The target was the flagellar brake protein YcgR, from an unclassified Candidatus Hydrogenedentes.

Its sequence, possibly a single domain: MEKRKLPRHSVGGSLKAAIKSLLGRDPDMPEIIRANVLDLSHGGAGLCVEVVSCHPYQPGNPIFIEIKLANGTLIGSEGEVKWTRPLPDQTGYQLGVQFKKIDNQDKVRLHKFLNELDKKRVKG

The starting nanobody, numbered sequentially along the chain: QVQLVETGGGSVQAGDSLTLSCAASERNSRIHVMGWYRQVPGKEREPVAALSISFGKTNYADSVEGRFTISRDNAKNTMYLRMSSLKPEDTAVYYCAAFELGLFEPQLRYWGQGTQVTVSS

The predicted pose of the binder on its target:
């Protein structure tokens, strides 16, 4: 099944992400949800969100996501929620996000980061 | 820096229609949402309508849904608000706004100067 591009890279929650819905009523006061990045690929991300009382995102929702890479560099993408899954302990949920529109500069940053992860996976 | 200029405001009678325009001085690929706001003196500015540029999805305040239509002409870099069935309660200064991406850092915002809409009974 070859539909999603290159394999996902586990980052173990070490990177932070922030998400907002592109369907919000007041763009000047967006509801921003913070998340940890579980895995990352050229085409998407798996996220873990601790939900306090926010309306959960549904598959198909258009979103904007920013991810803070390890060196503090931000990459941003318009994207779409592909799936949601509650955490076993009910403290939150996981989201799968597909990137839909990344500007060229951020594509280069993402590509470089993922390539560096590939190179660093070999331990001695 | 993007400058936004509203036009099309004026005085009309209840039941009339009016179309506002918002011309942007330049394209900015980081602007992903544009919208219209309005403000009555002594009250907070409130959202009226918003448009997601890439997805083309729209959102409206309950008070204007079914009467107002937001749209954008990419070739002219211009956003519109078509207002029909106007009521005296729609009287306000209308502002056009554009929003850049920004979740970890403050969201950059661009506001027009505002255009007065007055609806008489």
């Amino acid at each position: 099944m070859e539909k999603r591009k290159l394999p996902r890279h586990s980052v173990g929650g070490s990177l932070k992400a922030a998400i907002k819905s592109l369907l919000g009523r007041d763009p000047d006061m967006p509801e921003i949800i913070r998340a940890n990045v579980l895995d990352l690929s050229h085409g998407g991300a798996g996220l873990c969100v601790e939900v306090v009382s926010c309306h959960p995102y549904q598959p198909g929702n258009p979103i904007f996501i920013e991810i803070k890479l390890a060196n503090g560099t931000l990459i941003g993408s318009e994207g779409e929620v592909k799936w949601t899954r509650p955490l076993p302990d009910q403290t939150g949920y996981q989201l799968g996000v597909q990137f839909k529109k990344i500007d060229n500069q951020d594509k280069v940053r993402l590509h470089k980061f993922l390539n560096e992860l590939d190179k660093k996976r070999v331990k001695g | 820096q993007v400058q936004l200029v509203e036009t099309g405001g004026g005085s009309v009678q209840a039941g009339d229609s009016l179309t506002l325009s918002c011309a942007a001085s330049e394209r900015n690929s980081r602007i992903h949402v544009m919208g219209w706001y309005r403000q009555v003196p002594g009250k907070e500015r409130e959202p009226v309508a918003a448009l997601s540029i890439s997805f083309g999805k729209t959102n409206y305040a309950d008070s204007v849904e079914g009467r107002f239509t937001i749209s954008r002409d990419n070739a002219k870099n211009t956003m519109y608000l078509r207002m029909s069935s106007l009521k005296p309660e729609d009287t306000a200064v209308y502002y056009c706004a554009a929003f850049e991406l920004g979740l970890f850092e403050p969201q950059l915002r661009y506001w027009g100067q505002g255009t007065q809409v007055t609806v008489s009974s």

Every structure and binding effect here was inferred by computation, not observed in an experiment.

The first candidate carried S54N in the nanobody's CDR2, where serine hydrogen-bonded to the target's E78 and K101. With this mutation, predicted binding improved. Asparagine kept those bonds and also packed against both residues, so its extra reach probably gave a closer fit. This candidate became the parent, our name for the best design so far.

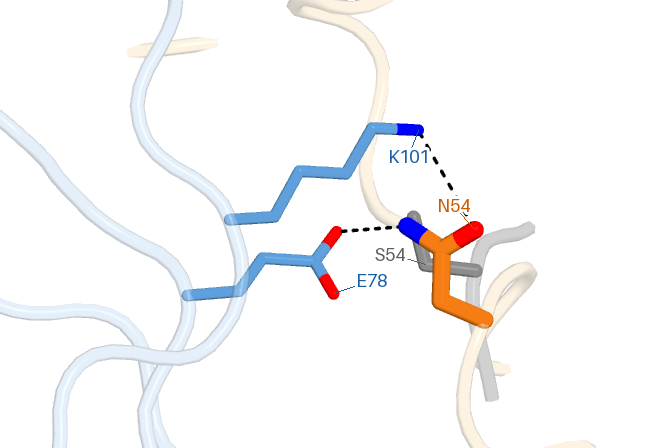
S54N is shown with the old side chain in gray, the new one in orange, and target residues E78 and K101 in blue. Throughout, dashed lines are the polar contacts of just the one model drawn; the description keeps to bonds found in a majority of the models.

Next, N54Y put tyrosine in place of that asparagine beside the target's E78 and K101. Once it was made, the modelled interaction was severely undermined. No reliable pose emerged, so we had no new contacts to read, but the ring may have been too large for the site. Asparagine stayed.

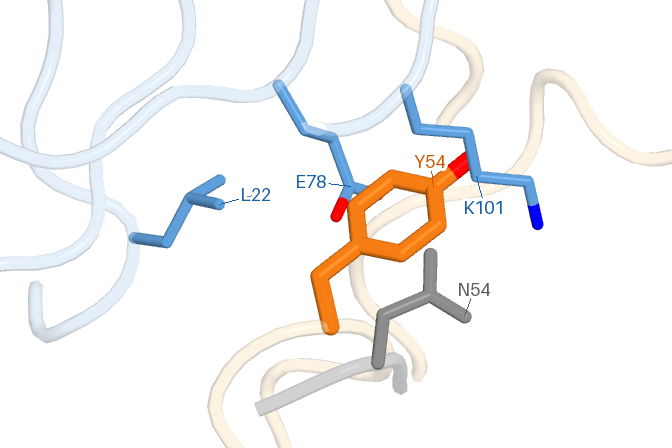
N54Y is laid onto the parent's pose, near target residues L22, E78 and K101.

In CDR3, F99L replaced a phenylalanine that rested on the target's loop residues P27 and D28. When we introduced it, what we saw was much looser predicted binding, and the complex could not be modelled with confidence. Aromatic rings often stack well on proline, and leucine perhaps lacked the flat face needed here.

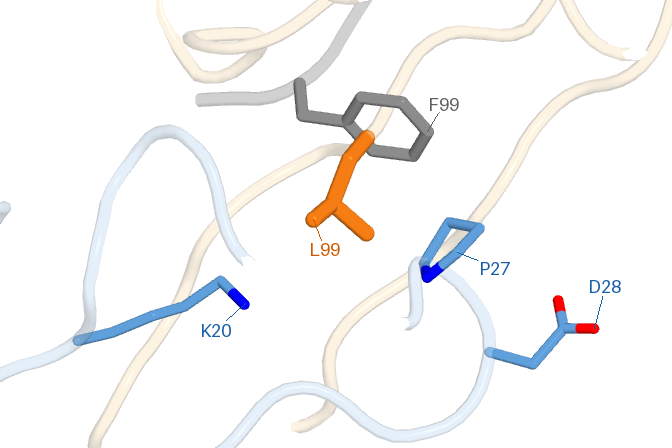
F99L appears with target residues K20, P27 and D28.

F104P changed a CDR3 residue that lay across the target's K16, A17, A18, E66, K68 and L74, with a backbone hydrogen bond to E66. Its effect on computed binding, judged against the parent, was a large reduction. The nanobody's placement became uncertain. Proline offers neither a broad aromatic surface nor a backbone NH, and either loss could have mattered.

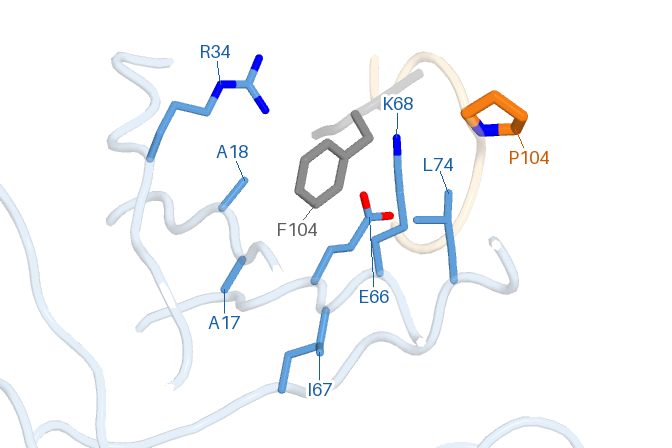
F104P is overlaid on the parent's pose, among target residues including A17, A18, E66, K68 and L74.

Next door came L103F. The leucine nestled among the target's A18, I19, K20, I32, F64, I65 and E66, and its backbone hydrogen-bonded to R34 and E66. With phenylalanine there, predicted binding weakened sharply. There was no trustworthy structure to inspect, though a rigid ring may have fitted poorly into a space that suited leucine.

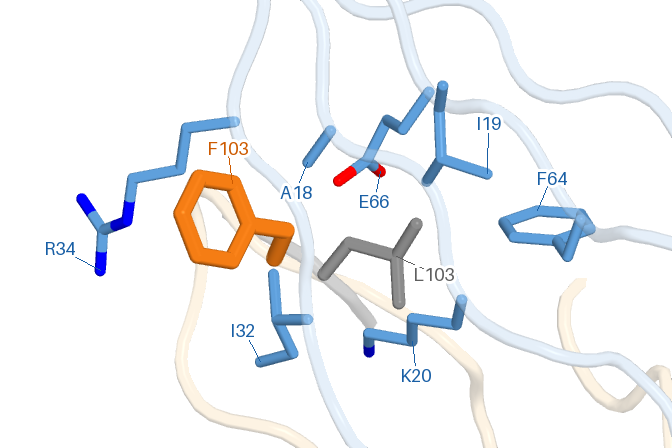
L103F is shown among target residues including A18, I19, K20, I32 and F64.

F104I put isoleucine in place of the phenylalanine spanning the target's strands around A17, E66 and L74. Once this mutation was made, the computed interaction was badly undermined, and no dependable pose remained. Isoleucine is hydrophobic and keeps the backbone NH, which suggested that the ring's size or shape mattered in its own right.

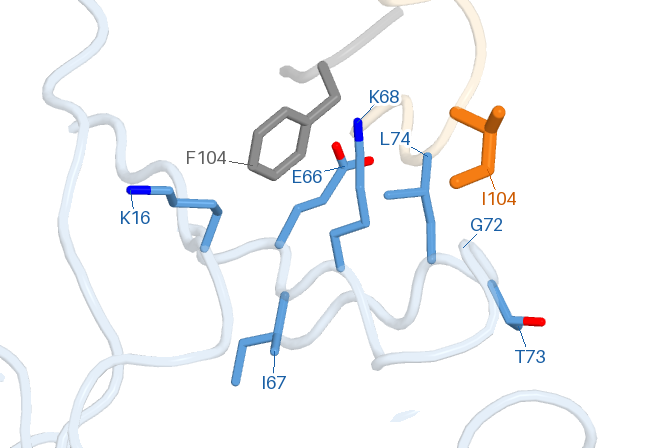
F104I is placed on the parent's pose, with target residues including K16, E66, K68 and L74.

Further along CDR3, Q107T replaced a glutamine that hydrogen-bonded to the target's K20 and the backbone of P27. When we introduced threonine, we saw much tighter predicted binding. Yet threonine made no lasting contact with the target. The binder's F104 gained packing on target R34, while target D28 lost its packing with binder Y37 and its backbone hydrogen bond with binder R109.

Those contacts did not readily explain the gain. Perhaps the shorter, beta-branched residue favored a useful CDR3 conformation. The new parent carried S54N and Q107T.

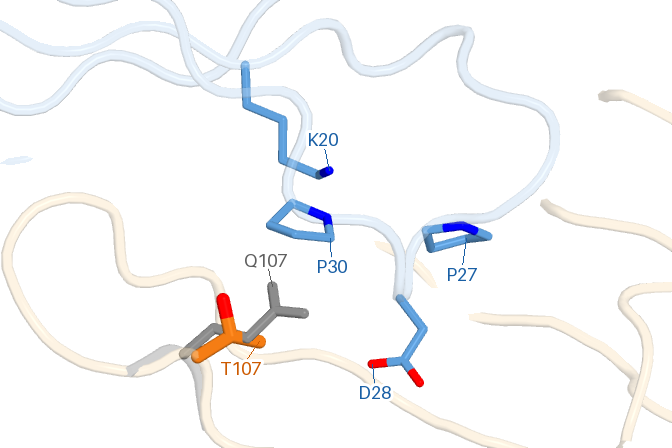
Q107T appears with target residues K20, P27, D28 and P30.

In CDR1, H32A changed a histidine that leaned against the target's F64 and E78. The effect on predicted binding, relative to the new parent, was a steep reduction. Alanine only grazed E78 and no longer packed on F64, so a methyl group was probably too small to stand in for the ring.

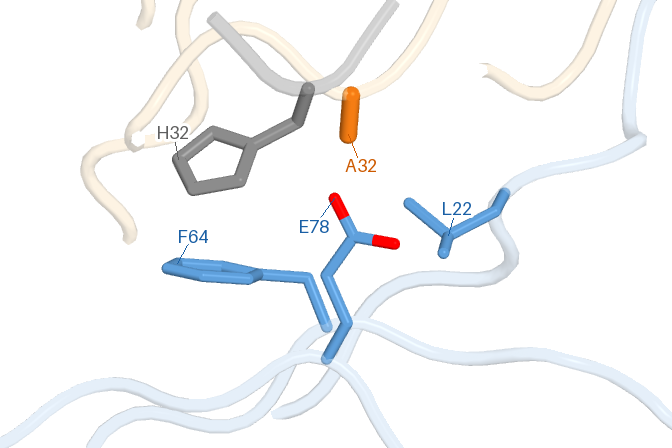
H32A is shown beside target residues L22, F64 and E78.

H32F offered the target's F64 and E78 a different ring in place of that histidine. With phenylalanine, modelled binding weakened greatly, and no convincing arrangement of the complex emerged. Taken with alanine, this suggested that the site favored a compact, polar ring, a reasonable neighbor for a glutamate.

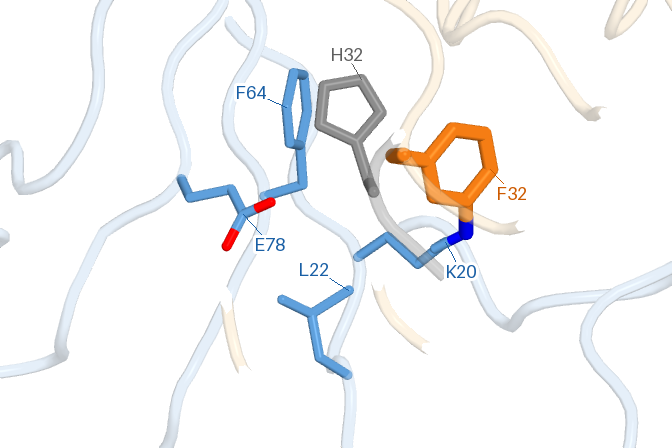
H32F is drawn with target residues K20, L22, F64 and E78.

N54G replaced the asparagine that, in this parent, hydrogen-bonded to the target's E78 and packed against E78 and K101. Once it was made, the predicted interaction was undermined. Glycine bonded to E78 through its backbone, but the packing disappeared. Binder F55 also left target L22, and binder Y37 and N59 lost hydrogen bonds to the target's backbone.

New contacts formed, from binder S29 to target K101 and D103 and from binder R30 to target D106, but apparently did not compensate. Between glycine, serine, asparagine and tyrosine, a medium-sized polar side chain seemed to seat CDR2 best.

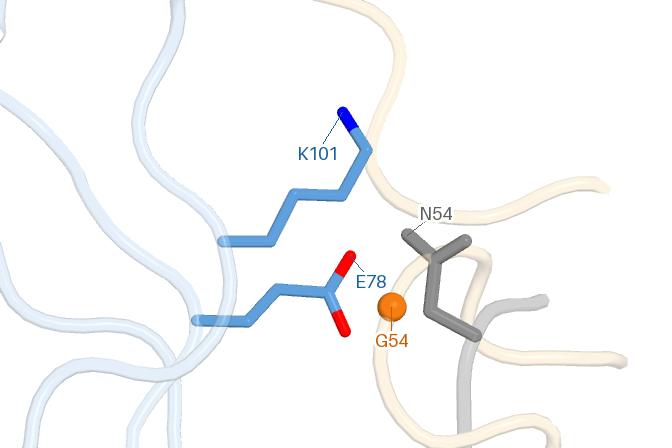
N54G appears beside target residues E78 and K101.

F99Y added a hydroxyl to the ring lying on the target's P27 and D28. When we introduced it, we saw far looser computed binding. Tyrosine kept the packing and gained a hydrogen bond to D28, and binder H32 gained one to target E78, but binder Y37 lost its bond to the D28 backbone. The hydroxyl may have been costly to bury or disturbed its neighbors, though the contacts alone did not explain so large a drop.

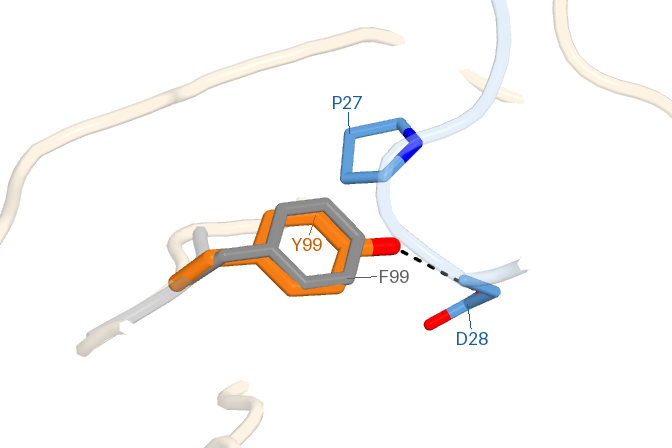
F99Y is shown with target residues P27 and D28.

F99L then came up again, now on the parent containing T107, whose phenylalanine still covered the target's P27 and D28. Its effect on predicted binding was a large reduction. Leucine held no steady contact, and the binder's framework lost Y37's hydrogen bonds to target D26 and D28, along with P47's packing on D26. The plain phenyl ring probably helped position this target loop against the framework.

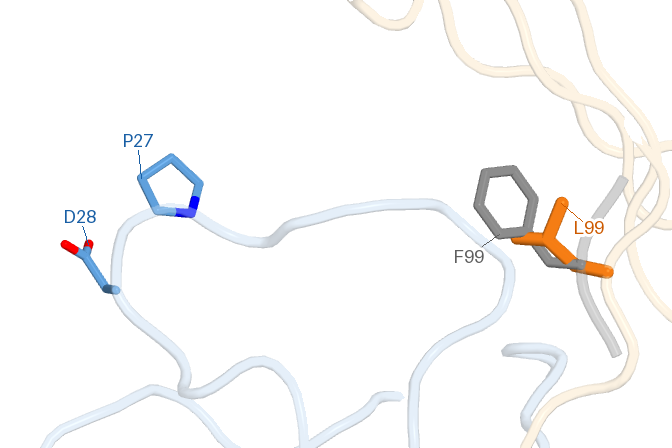
F99L is drawn next to target residues P27 and D28.

F104R placed arginine where phenylalanine covered the target's patch around A17, E66 and L74, now including R34. With this mutation, expected binding weakened drastically, and the pose was left unresolved. Positive charge may have been unwelcome near the target's K16, R34 and K68, but the simplest reading of all the replacements here was that the aromatic ring was missed.

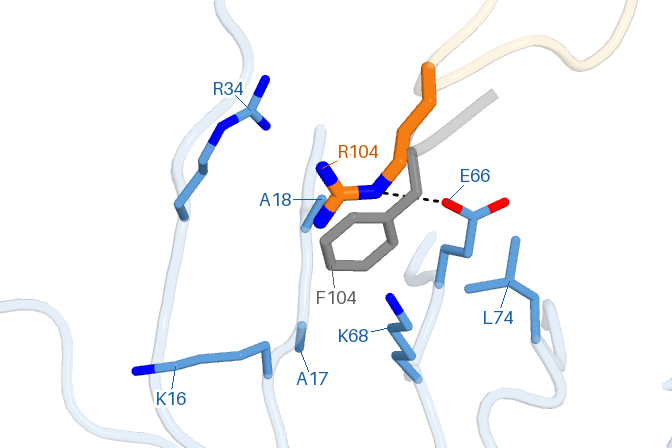
F104R appears among target residues including K16, R34, E66, K68 and L74.

L101M altered a CDR3 leucine that touched the target's K20 and F64. Once it was made, the modelled interaction was strongly undermined. Methionine touched the same residues, so the contacts gave no explanation. Possibly its more flexible chain cost more to hold in place than branched leucine did.

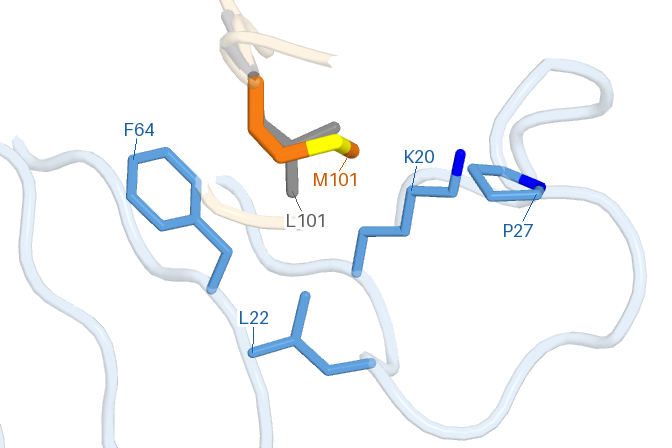
L101M is shown with target residues K20, L22, P27 and F64.

L103M made the same exchange at the leucine tucked among the target's A18, I19, I32, F64 and their neighbors. When we introduced it, the prediction was much looser binding. Methionine kept the packing partners but lost the backbone hydrogen bond to target R34, which also parted from binder F104. Binder Y37 and R109 regained their earlier contacts with target D28. Since phenylalanine had also fared poorly, this site seemed to favor leucine's particular shape over hydrophobicity alone.

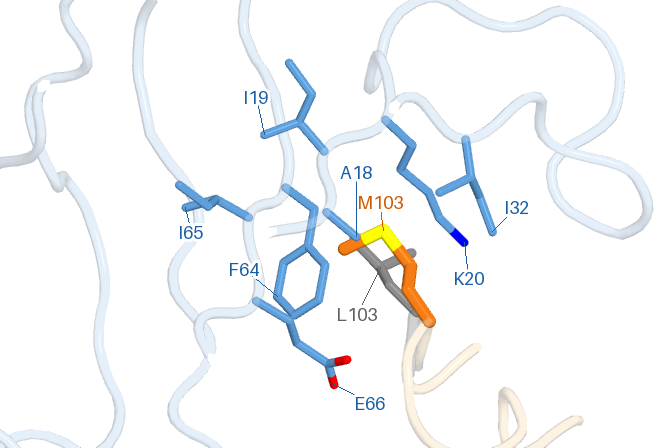
L103M sits among target residues including A18, I19, I32, F64 and E66.

G102R put arginine at a CDR3 glycine that only brushed the target's E66. The effect on computed binding, judged against the parent, was an improvement. Arginine, too, made only glancing contact with E66. Elsewhere, binder N59 gained packing on target G24, while binder L103 lost target I65 and binder F104 lost target R34.

Longer-range attraction to the glutamate or a less flexible backbone might have helped, but the contacts did not settle it. G102R was carried forward into the parent.

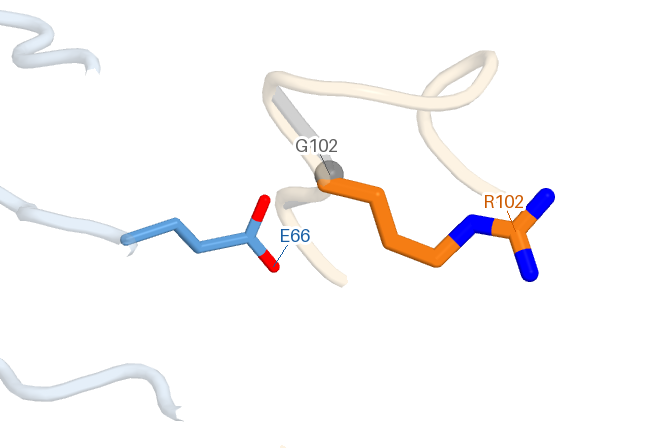
G102R is drawn with target residue E66.

R109K changed a CDR3 arginine that packed against the target's D28 and formed a salt bridge with it. With lysine, predicted binding held about steady. Both the packing and the salt bridge persisted, suggesting that either positive side chain could serve. The parent kept its arginine.

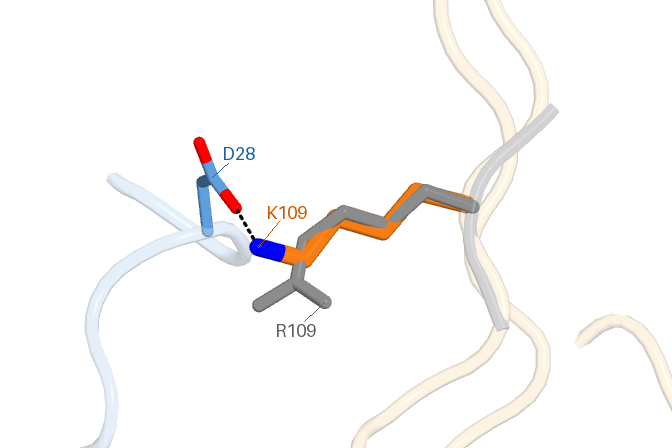
R109K appears beside target residue D28.

The best design overall therefore combined S54N, Q107T and G102R. It had a confidently modelled interface and was predicted to bind far better than the starting nanobody.

Its sequence was: QVQLVETGGGSVQAGDSLTLSCAASERNSRIHVMGWYRQVPGKEREPVAALSINFGKTNYADSVEGRFTISRDNAKNTMYLRMSSLKPEDTAVYYCAAFELRLFEPTLRYWGQGTQVTVSS

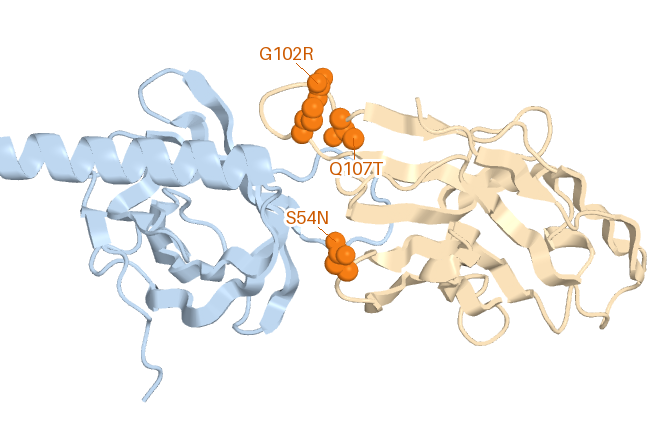
The whole final complex is shown with the target in pale blue, the binder in pale orange, and the side chains that differ from the start as orange spheres.

So what did this target want from a binder? The predictions favored a closely fitted hydrophobic CDR3, with leucines at 101 and 103 and phenylalanine at 104 against the target's strands, and phenylalanine at 99 over the target's P27 and D28. Near the target's E78, they favored histidine at binder position 32 and a medium-sized polar residue, asparagine, at 54. Threonine was preferred to glutamine at 107 and arginine to glycine at 102, although neither made much direct contact, and either arginine or lysine served at 109 opposite the target's D28. The binder's Y37, F55, N59 and D62 also engaged the target's loop from L22 to D28, but were never varied.

The changes to avoid, on these predictions, were glycine or a bulky ring at 54, alanine or phenylalanine at 32, and even conservative-looking swaps at 99, 101, 103 and 104. At those hydrophobic positions, side-chain shape appeared to matter more than simply staying hydrophobic or adding a hydrogen bond.